Student: The target is a replication protein from Rhodobacterales.

Target sequence: MSRKRRMFDIDLPAMEDIPVGKVPDKVLEKRRGPMAAAISENAEALKDQQSTEDAIRVENDRLAHELVRLRSEGLVTEHIDLKKVVSEKLTRDRKPGPDPELDELKASIQDIGLSNPIRVERRADGRFDLIQGMRRLSAYRALLEETGDSGYAQIPAGISDAANLDDSYRRMVDENLIRKDISFAEMGALARAYAEDPANDCQDVDKAVTVLFKSASYTKRSYIRAFASLLMMLDKVLEHPNEIPRNVGVDLKRKLDGEPGLIRQLSTALLKEPDRDSAQELAILRSFLTREAEGDAKPRAQSAEKPRRAKTTFQVPGRAGIAKCSASSGRMEVRYNLDFTRVDRAKLEQAIATLIDDLREEEDITHG

Starting minibinder: MTVREEIRMLLTELAEEYDIVDEFQFESRELLRELREKGFDPKLVDALREFFDGIDARGQARIAELRRRLAAARARL

Predicted complex (target, then binder):
């Protein structure tokens, strides 16, 4: 019971009688009169105490928020009574004779304890619905029954309250990327399906990769995008996409981007082998990488002529510096020392419309 | 490392992998059920199921490899 707290709360009605706060700028200055000096010293002491208390309060609020977050994610382990865990499936599945996998788990638990807590959701009646850990729960129940050791009467659990599952499949996908060796074709296929779902507000596969695979490195996401694109190019033609090595898929996607005519040729070659296994399919894919290495400059000249003509860079002097420009088929980019988001939109639209009309007039004359 | 130490290490790794696989199987099945109940696009749900099946298969392969190594270590005991 803090006498300091009572004095602080009770005696400070005088804060209203000392509207020193109403003259805040002058509170920082030393007063010369004895009464003014005493008021100034008390005000400064209170200010320092309040600043310290504010800092402590902010830190406590941060820690409390972090604890609530950790608990909502099931990251705070508690021991719960084994009898209070409800799982209808586990009871039915505990049947038959020897279970070597369960026996191995029981032995591990006896040796090192439970490595991962079960996950449960608290019920209104004080019991817990099992969300994860059927085998671990079964092992604890078996150990309790077989040994009678009260150490197994409680099981480590993460308790989730009011689970929010709006983003749960995206989170589960992202969290499991780190722990698993998933093919890039599998990840690419998922990104395509996500982008095709109208409810996701995401029609761009590149954005889908970013949303689904947030924990992946930029390089890994780049590979996923390459495979998603490759699967789109060869839609319904690949029979073993999950067996495509990373380097083959990335290189093949790059080659097909540079030589789009090869897409049909590759599709035709694949369709000529309708019962191919993964080794046969990979050999066909690799042969199209080698075909470019053998094909030489002639096919490249055709591609280079078109892409190089469509992709040019040049500089245009302006009042605020040099504008670095690039132009390609259907696209023009201007990088300049100007915040285009602050330009009057009507002016920008008119300038662009004028530009487009001028460039179209030149093209009409050439074709005309 | 002694053979007995190797066996103990393998038992520990196997127990960890069993936990990972068991957690994933249950979580993925419950998630897919919930998505179907809430009317998510069947194409997306099928793609998620196939993605999760791939993860499960790799977990099962790790368990099988650890069990082979354990059997080999026990044979040398």
């Amino acid at each position: 019971m803090s006498r300091k707290r009572r004095m602080f709360d009770i005696d400070l009605p005088a804060m209203e009688d000392i509207p020193v706060g109403k003259v805040p700028d002058k509170v920082l200055e030393k007063r010369r009169g004895p009464m003014a000096a005493a008021i100034s010293e008390n005000a400064e002491a209170l200010k320092d105490q309040q600043s310290t208390e504010d800092a402590i309060r902010v830190e406590n609020d941060r820690l409390a928020h972090e604890l609530v977050r950790l608990r909502s994610e099931g990251l705070v382990t508690e021991h719960i009574d084994l009898k209070k865990v409800v799982s209808e499936k586990l009871t039915r599945d505990r049947k038959p004779g020897p279970d070597p996998e369960l026996d191995e788990l029981k032995a591990s638990i006896q040796d090192i304890g439970l490595s991962n807590p079960i996950r449960v959701e608290r019920r209104a009646d004080g019991r817990f619905d099992l969300i994860q850990g059927m085998r671990r729960l079964s092992a604890y129940r078996a150990l309790l029954e077989e040994t009678g050791d009260s150490g197994y009467a409680q099981i480590p659990a993460g308790i989730s309250d009011a689970a929010n599952l709006d983003d749960s499949y995206r989170r589960m996908v992202d969290e499991n990327l780190i722990r698993k060796d998933i093919s890039f074709a599998e990840m690419g296929a998922l990104a395509r399906a996500y982008a095709e779902d109208p409810a996701n507000d995401c029609q761009d596969v590149d954005k889908a990769v970013t949303v689904l695979f947030k924990s992946a490195s930029y390089t890994k996401r780049s590979y996923i995008r390459a495979f998603a694109s490759l699967l789109m190019m060869l839609d319904k033609v690949l029979e073993h996409p999950n067996e495509i090595p990373r380097n083959v898929g990335v290189d093949l996607k790059r080659k097909l981007d540079g030589e789009p005519g090869l897409i049909r040729q590759l599709s035709t070659a694949l369709l000529k082998e309708p019962d191919r296994d993964s080794a046969q399919e990979l050999a066909i894919l690799r042969s199209f990488l080698t075909r470019e290495a053998e094909g030489d400059a002639k096919p490249r000249a055709q591609s280079a002529e078109k892409p190089r003509r469509a992709k040019t860079t040049f500089q245009v002097p302006g009042r605020a510096g040099i504008a670095k420009c690039s132009a390609s088929s259907g696209r023009m980019e201007v990088r300049y020392n100007l915040d285009f988001t602050r330009v009057d939109r009507a002016k920008l639209e008119q300038a662009i419309a004028t530009l487009i009309d001028d460039l179209r007039e030149e093209e009409d004359i050439t074709h005309g | 490392m002694t053979v007995r130490e190797e066996i103990r290490m393998l038992l520990t790794e196997l127990a960890e992998e069993y936990d990972i696989v068991d957690e994933f199987q249950f979580e993925s099945r419950e998630l897919l059920r919930e998505l179907r109940e809430k009317g998510f696009d069947p194409k997306l749900v099928d793609a998620l199921r196939e993605f999760f099946d791939g993860i499960d298969a790799r977990g099962q392969a790790r368990i099988a490899e650890l069990r082979r190594r354990l059997a080999a270590a026990r044979a040398r005991l």

Tutor: All structures and binding effects discussed here are computed, not measured.

Student: The first round is L11K, in the binder's first helix, where the leucine only grazes target S108. What happens?

Tutor: It ranks better and becomes the parent for the next mutation. K11 has no stable partner on the target in this model, so the contacts don't explain the gain.

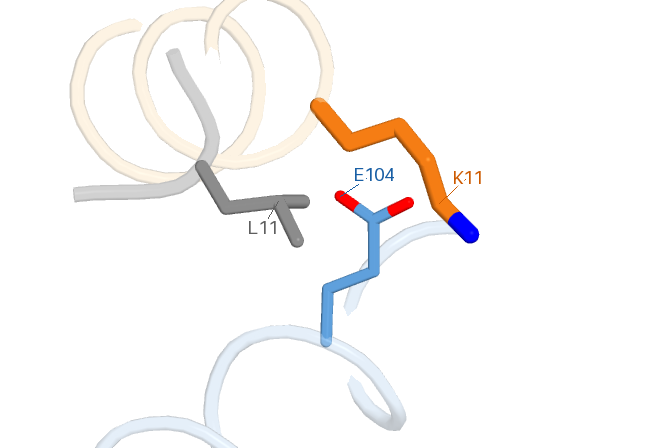
L11K near target E104, with the old side chain gray, the new one orange and the target blue. These views use one predicted model apiece and draw its polar contacts as dashes; some don't hold up in repeat predictions, and the text doesn't count them.

Student: What about R58Q in the second helix? The arginine lies against target D181 and I182, hydrogen-bonds to the D181 backbone and forms a salt bridge with E186.

Tutor: That ranks far worse, so R58 stays. The variant cannot be placed reliably on the target. Glutamine is shorter and neutral, and probably cannot replace arginine's hold on this acidic patch.

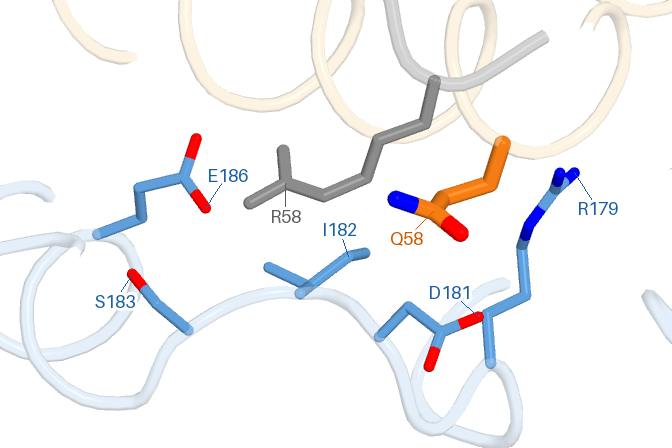
R58Q with target D181, I182 and E186.

Student: Next is L31E/E34Y, in the first helix. Binder L31 touches target S168, Y169 and M172, while binder E34 touches target L165.

Tutor: The pair is predicted to weaken binding greatly and is dropped. No dependable bound arrangement emerges. Burying a charge against tyrosine and methionine is a plausible cause, but the mutations' effects cannot be separated.

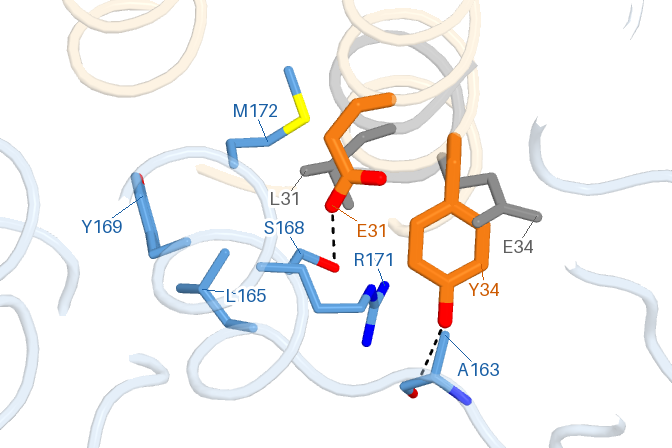
L31E/E34Y with target L165, S168, Y169 and M172.

Student: And F51Y/F52W in the second helix? F51 sits among target V173, I182, E186, M187 and L190, and F52 meets target M172 and V173.

Tutor: It ranks far lower, and the parent stands. The binder's position becomes uncertain. This largely nonpolar surface may not accommodate an added hydroxyl, a larger ring, or both.

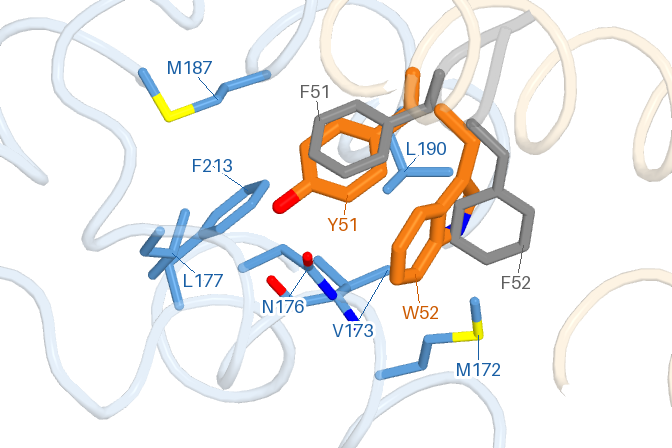
F51Y/F52W laid onto the parent's pose, with target M172, V173, M187 and L190.

Student: E30R reverses a charge in the first helix, where the glutamate only brushes target K89. How does it fare?

Tutor: It ranks far higher and is carried forward. R30 forms a salt bridge with target E121, though it also approaches the positive R171. The binder shifts: its L14 meets target E101, its Y18 meets target R135, and its D19 backbone hydrogen-bonds to target Q132. Binder L35 and F40 leave target L165, and F40 also leaves target D166. The new charge pair and the repositioning probably both contribute.

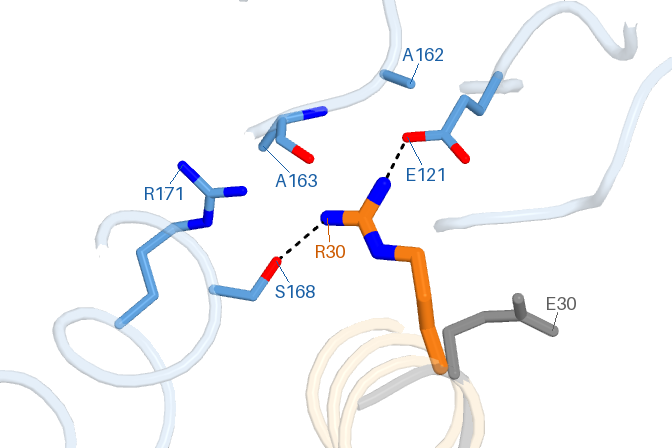
E30R, with the old binder laid onto the new pose, near target E121 and R171.

Student: Then comes I20W/D41T. I20, in the first helix, skims target Q132, R179 and K180. D41, in the binder's loop, rests against the like-charged target D197.

Tutor: This is expected to enhance affinity, and both mutations are kept. W20 lies against target R179 and K180. T41 touches target D197 and P198, hydrogen-bonding to D197 through both backbone and side chain, and binder L44 gains contact with target A193 and D197. Either relief of repulsion or the broader ring could account for the gain.

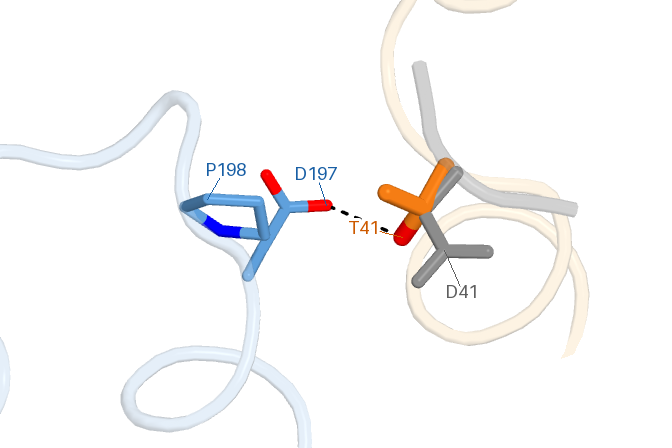
D41T with target D197 and P198.

Student: What of L35I/F40Y? L35, in the first helix, touches target Y169, and F40, in the loop, touches target A199.

Tutor: The ranking is about the same, so the parent stays. I35 keeps the Y169 contact, and Y40 reaches both Y169 and A199. These conservative replacements seem to do much the same job as the originals.

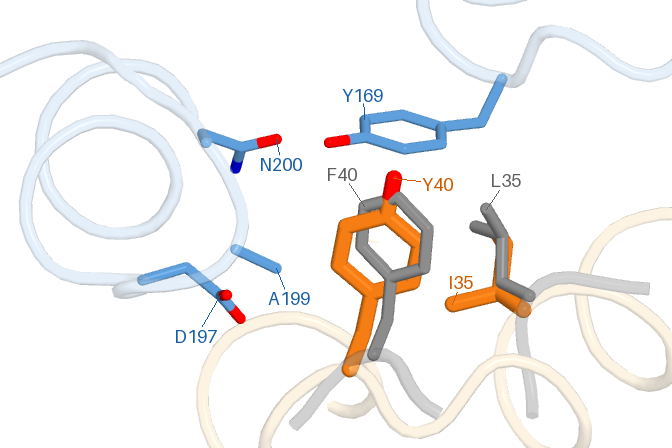
L35I/F40Y with target Y169, D197, A199 and N200.

Student: How about W20Y/E34A? The tryptophan leans on target R179 and K180, while the glutamate hardly reaches target L165 and D166.

Tutor: Predicted affinity is essentially unchanged, and neither is adopted. Y20 keeps target R179 and hydrogen-bonds to N176. A34 touches target L165, and binder R30 sits near the like-charged target R171. Either aromatic ring may serve at position 20, although opposing effects could cancel.

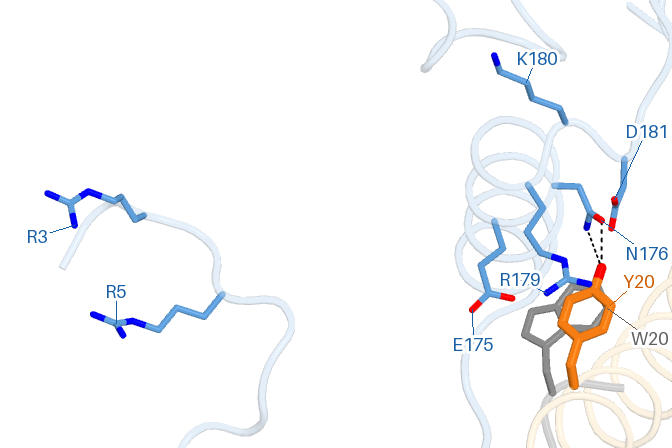
W20Y with target N176, R179 and K180.

Student: G54R/R58F moves an arginine along the second helix. G54 has only marginal contact with target E186. R58 forms a salt bridge with E186, touches target K180, D181 and I182, and hydrogen-bonds to the D181 backbone.

Tutor: It ranks worse and is set aside. R54 takes over the E186 salt bridge, but F58 touches only K180, and binder F51 loses target E186 and M187. Together with R58Q, this suggests that arginine's placement and backbone hydrogen bond matter as well as its charge, though R54 could itself be disruptive.

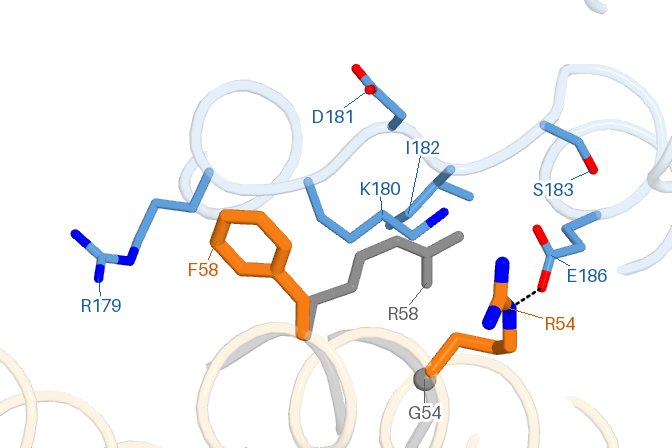
G54R/R58F with target K180, D181, I182 and E186.

Student: And E34A/F40H? Binder E34 still hovers at the edge of target L165 and D166, and binder F40 rests on target A199.

Tutor: That ranks level with the parent, which is retained. A34 meets L165, while H40 keeps A199 and adds a hydrogen bond to target D197. Such a bond may gain little over bonding to water.

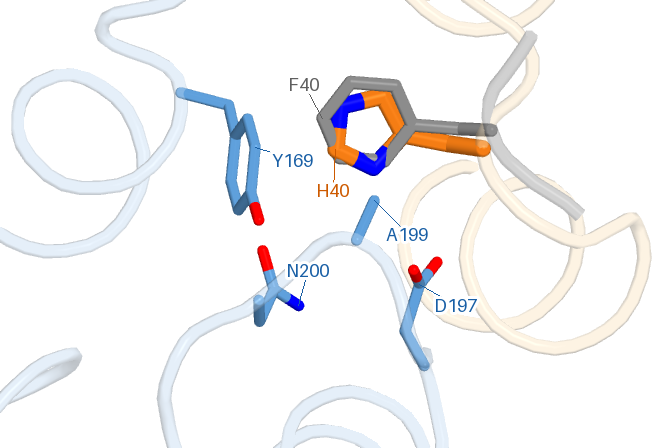
F40H with target Y169, D197, A199 and N200.

Student: L31A/L48F changes both helices. L31 contacts target L165, Y169 and M172, and L48 contacts target Y169 and L190.

Tutor: The pair is predicted to strengthen binding and becomes the parent. A31 retains only Y169, while F48 keeps the leucine's partners and adds target V173, Y194 and L212. Binder E34 now lies against target S168, hydrogen-bonding to its side chain and backbone. The ring may fill a hydrophobic hollow while alanine makes room nearby, but neither mutation is tested alone.

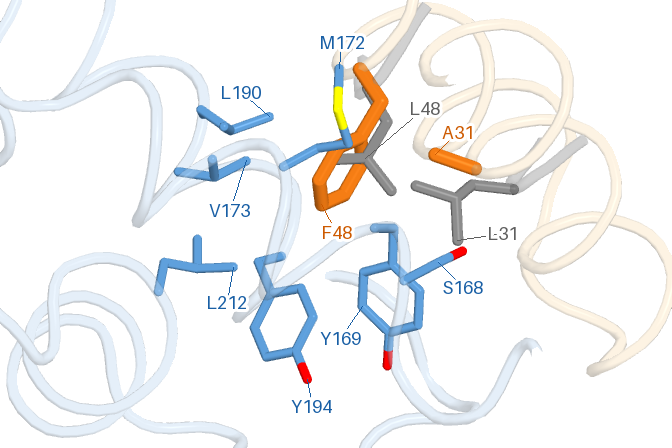
L31A/L48F with target Y169, V173, L190, Y194 and L212.

Student: What does K11H/D19E do in the first helix? In this parent, K11 forms a salt bridge with target E104. D19 forms one with target R136, and also touches target Q132, accepting or donating a hydrogen bond through its own backbone.

Tutor: It ranks lower, so K11 and D19 remain. E19 preserves the aspartate's contacts, but H11 only grazes target E101 and E104. Binder E23 loses contact with target I131, while binder R67 gains a hydrogen bond to the target P98 backbone. The lost lysine salt bridge is a likely cause, though the longer glutamate could contribute.

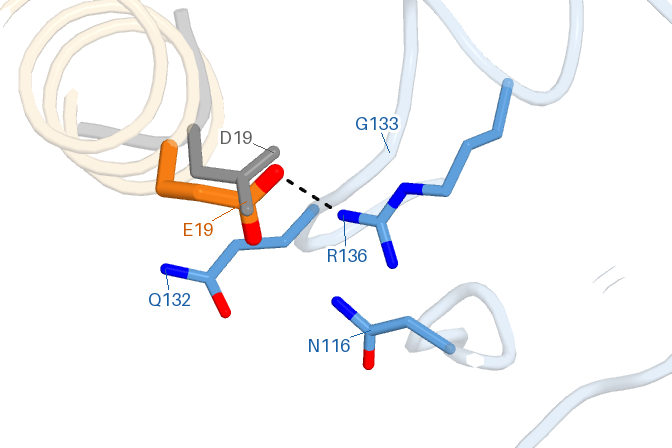
D19E with target N116, Q132, G133 and R136.

Student: What about F24H, where the first-helix phenylalanine lies against target M172 and N176?

Tutor: Little changes in the ranking, and F24 stays. H24 makes only faint contact with those residues, which suggests that close packing here contributes little.

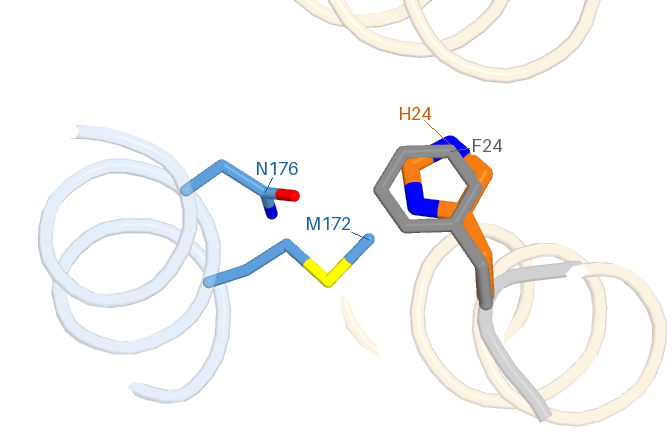
F24H with target M172 and N176.

Student: And F40K? The loop phenylalanine now touches target Y169, D197, A199 and N200.

Tutor: Expected affinity is about the same, so the parent is kept. K40 trades those contacts for a hydrogen bond to N200. As the tyrosine and histidine variants also suggest, this position seems tolerant.

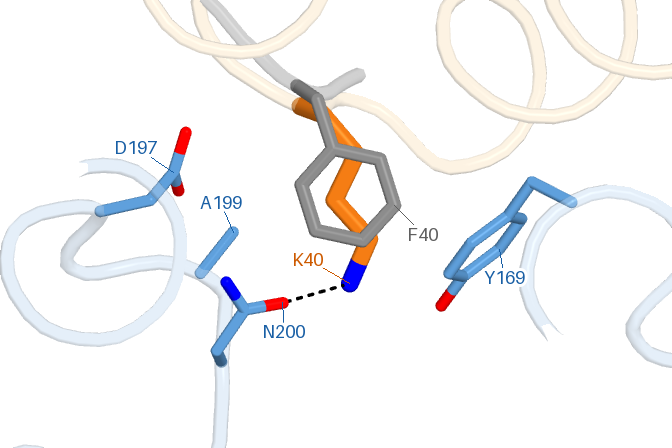
F40K with target Y169, D197, A199 and N200.

Student: Which design ranks highest overall?

Tutor: The one carrying L11K/I20W/E30R/L31A/D41T/L48F. It ranks far better than the start, and its interface is predicted with confidence.

Final sequence: MTVREEIRMLKTELAEEYDWVDEFQFESRRALRELREKGFTPKLVDAFREFFDGIDARGQARIAELRRRLAAARARL

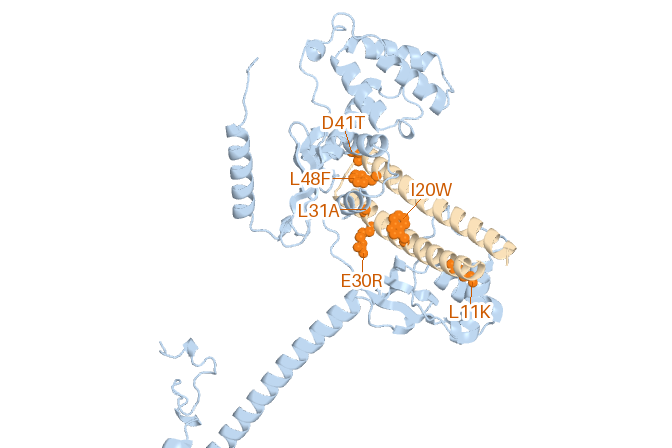
The final complex, with the target pale blue, the binder pale orange and side chains that differ from the start as orange spheres.

Student: So what does this target want from a binder?

Tutor: The predictions favor a hydrophobic center, with phenylalanines at binder positions 48, 51 and 52 covering the target surface around Y169, M172, V173 and L190. A small residue at 31 works alongside F48.

Around that center, they favor positive side chains facing target acids: R30 at E121, R58 at D181 and E186, and probably K11 at E104. A neutral hydrogen-bonding residue at binder 41, facing target D197, is favored together with an aromatic at binder 20, against target R179. Binder positions 24 and 40 tolerate the replacements tried, and L35I and E34A appear neutral in their pairings.

The predictions argue against replacing R58, and suggest avoiding an acid beside target D197. They also disfavor L31E/E34Y, F51Y/F52W and K11H/D19E. Those paired results suggest keeping charge out of the hydrophobic center, avoiding extra bulk or polarity at binder 51 and 52, and preserving the salt bridges around the rim.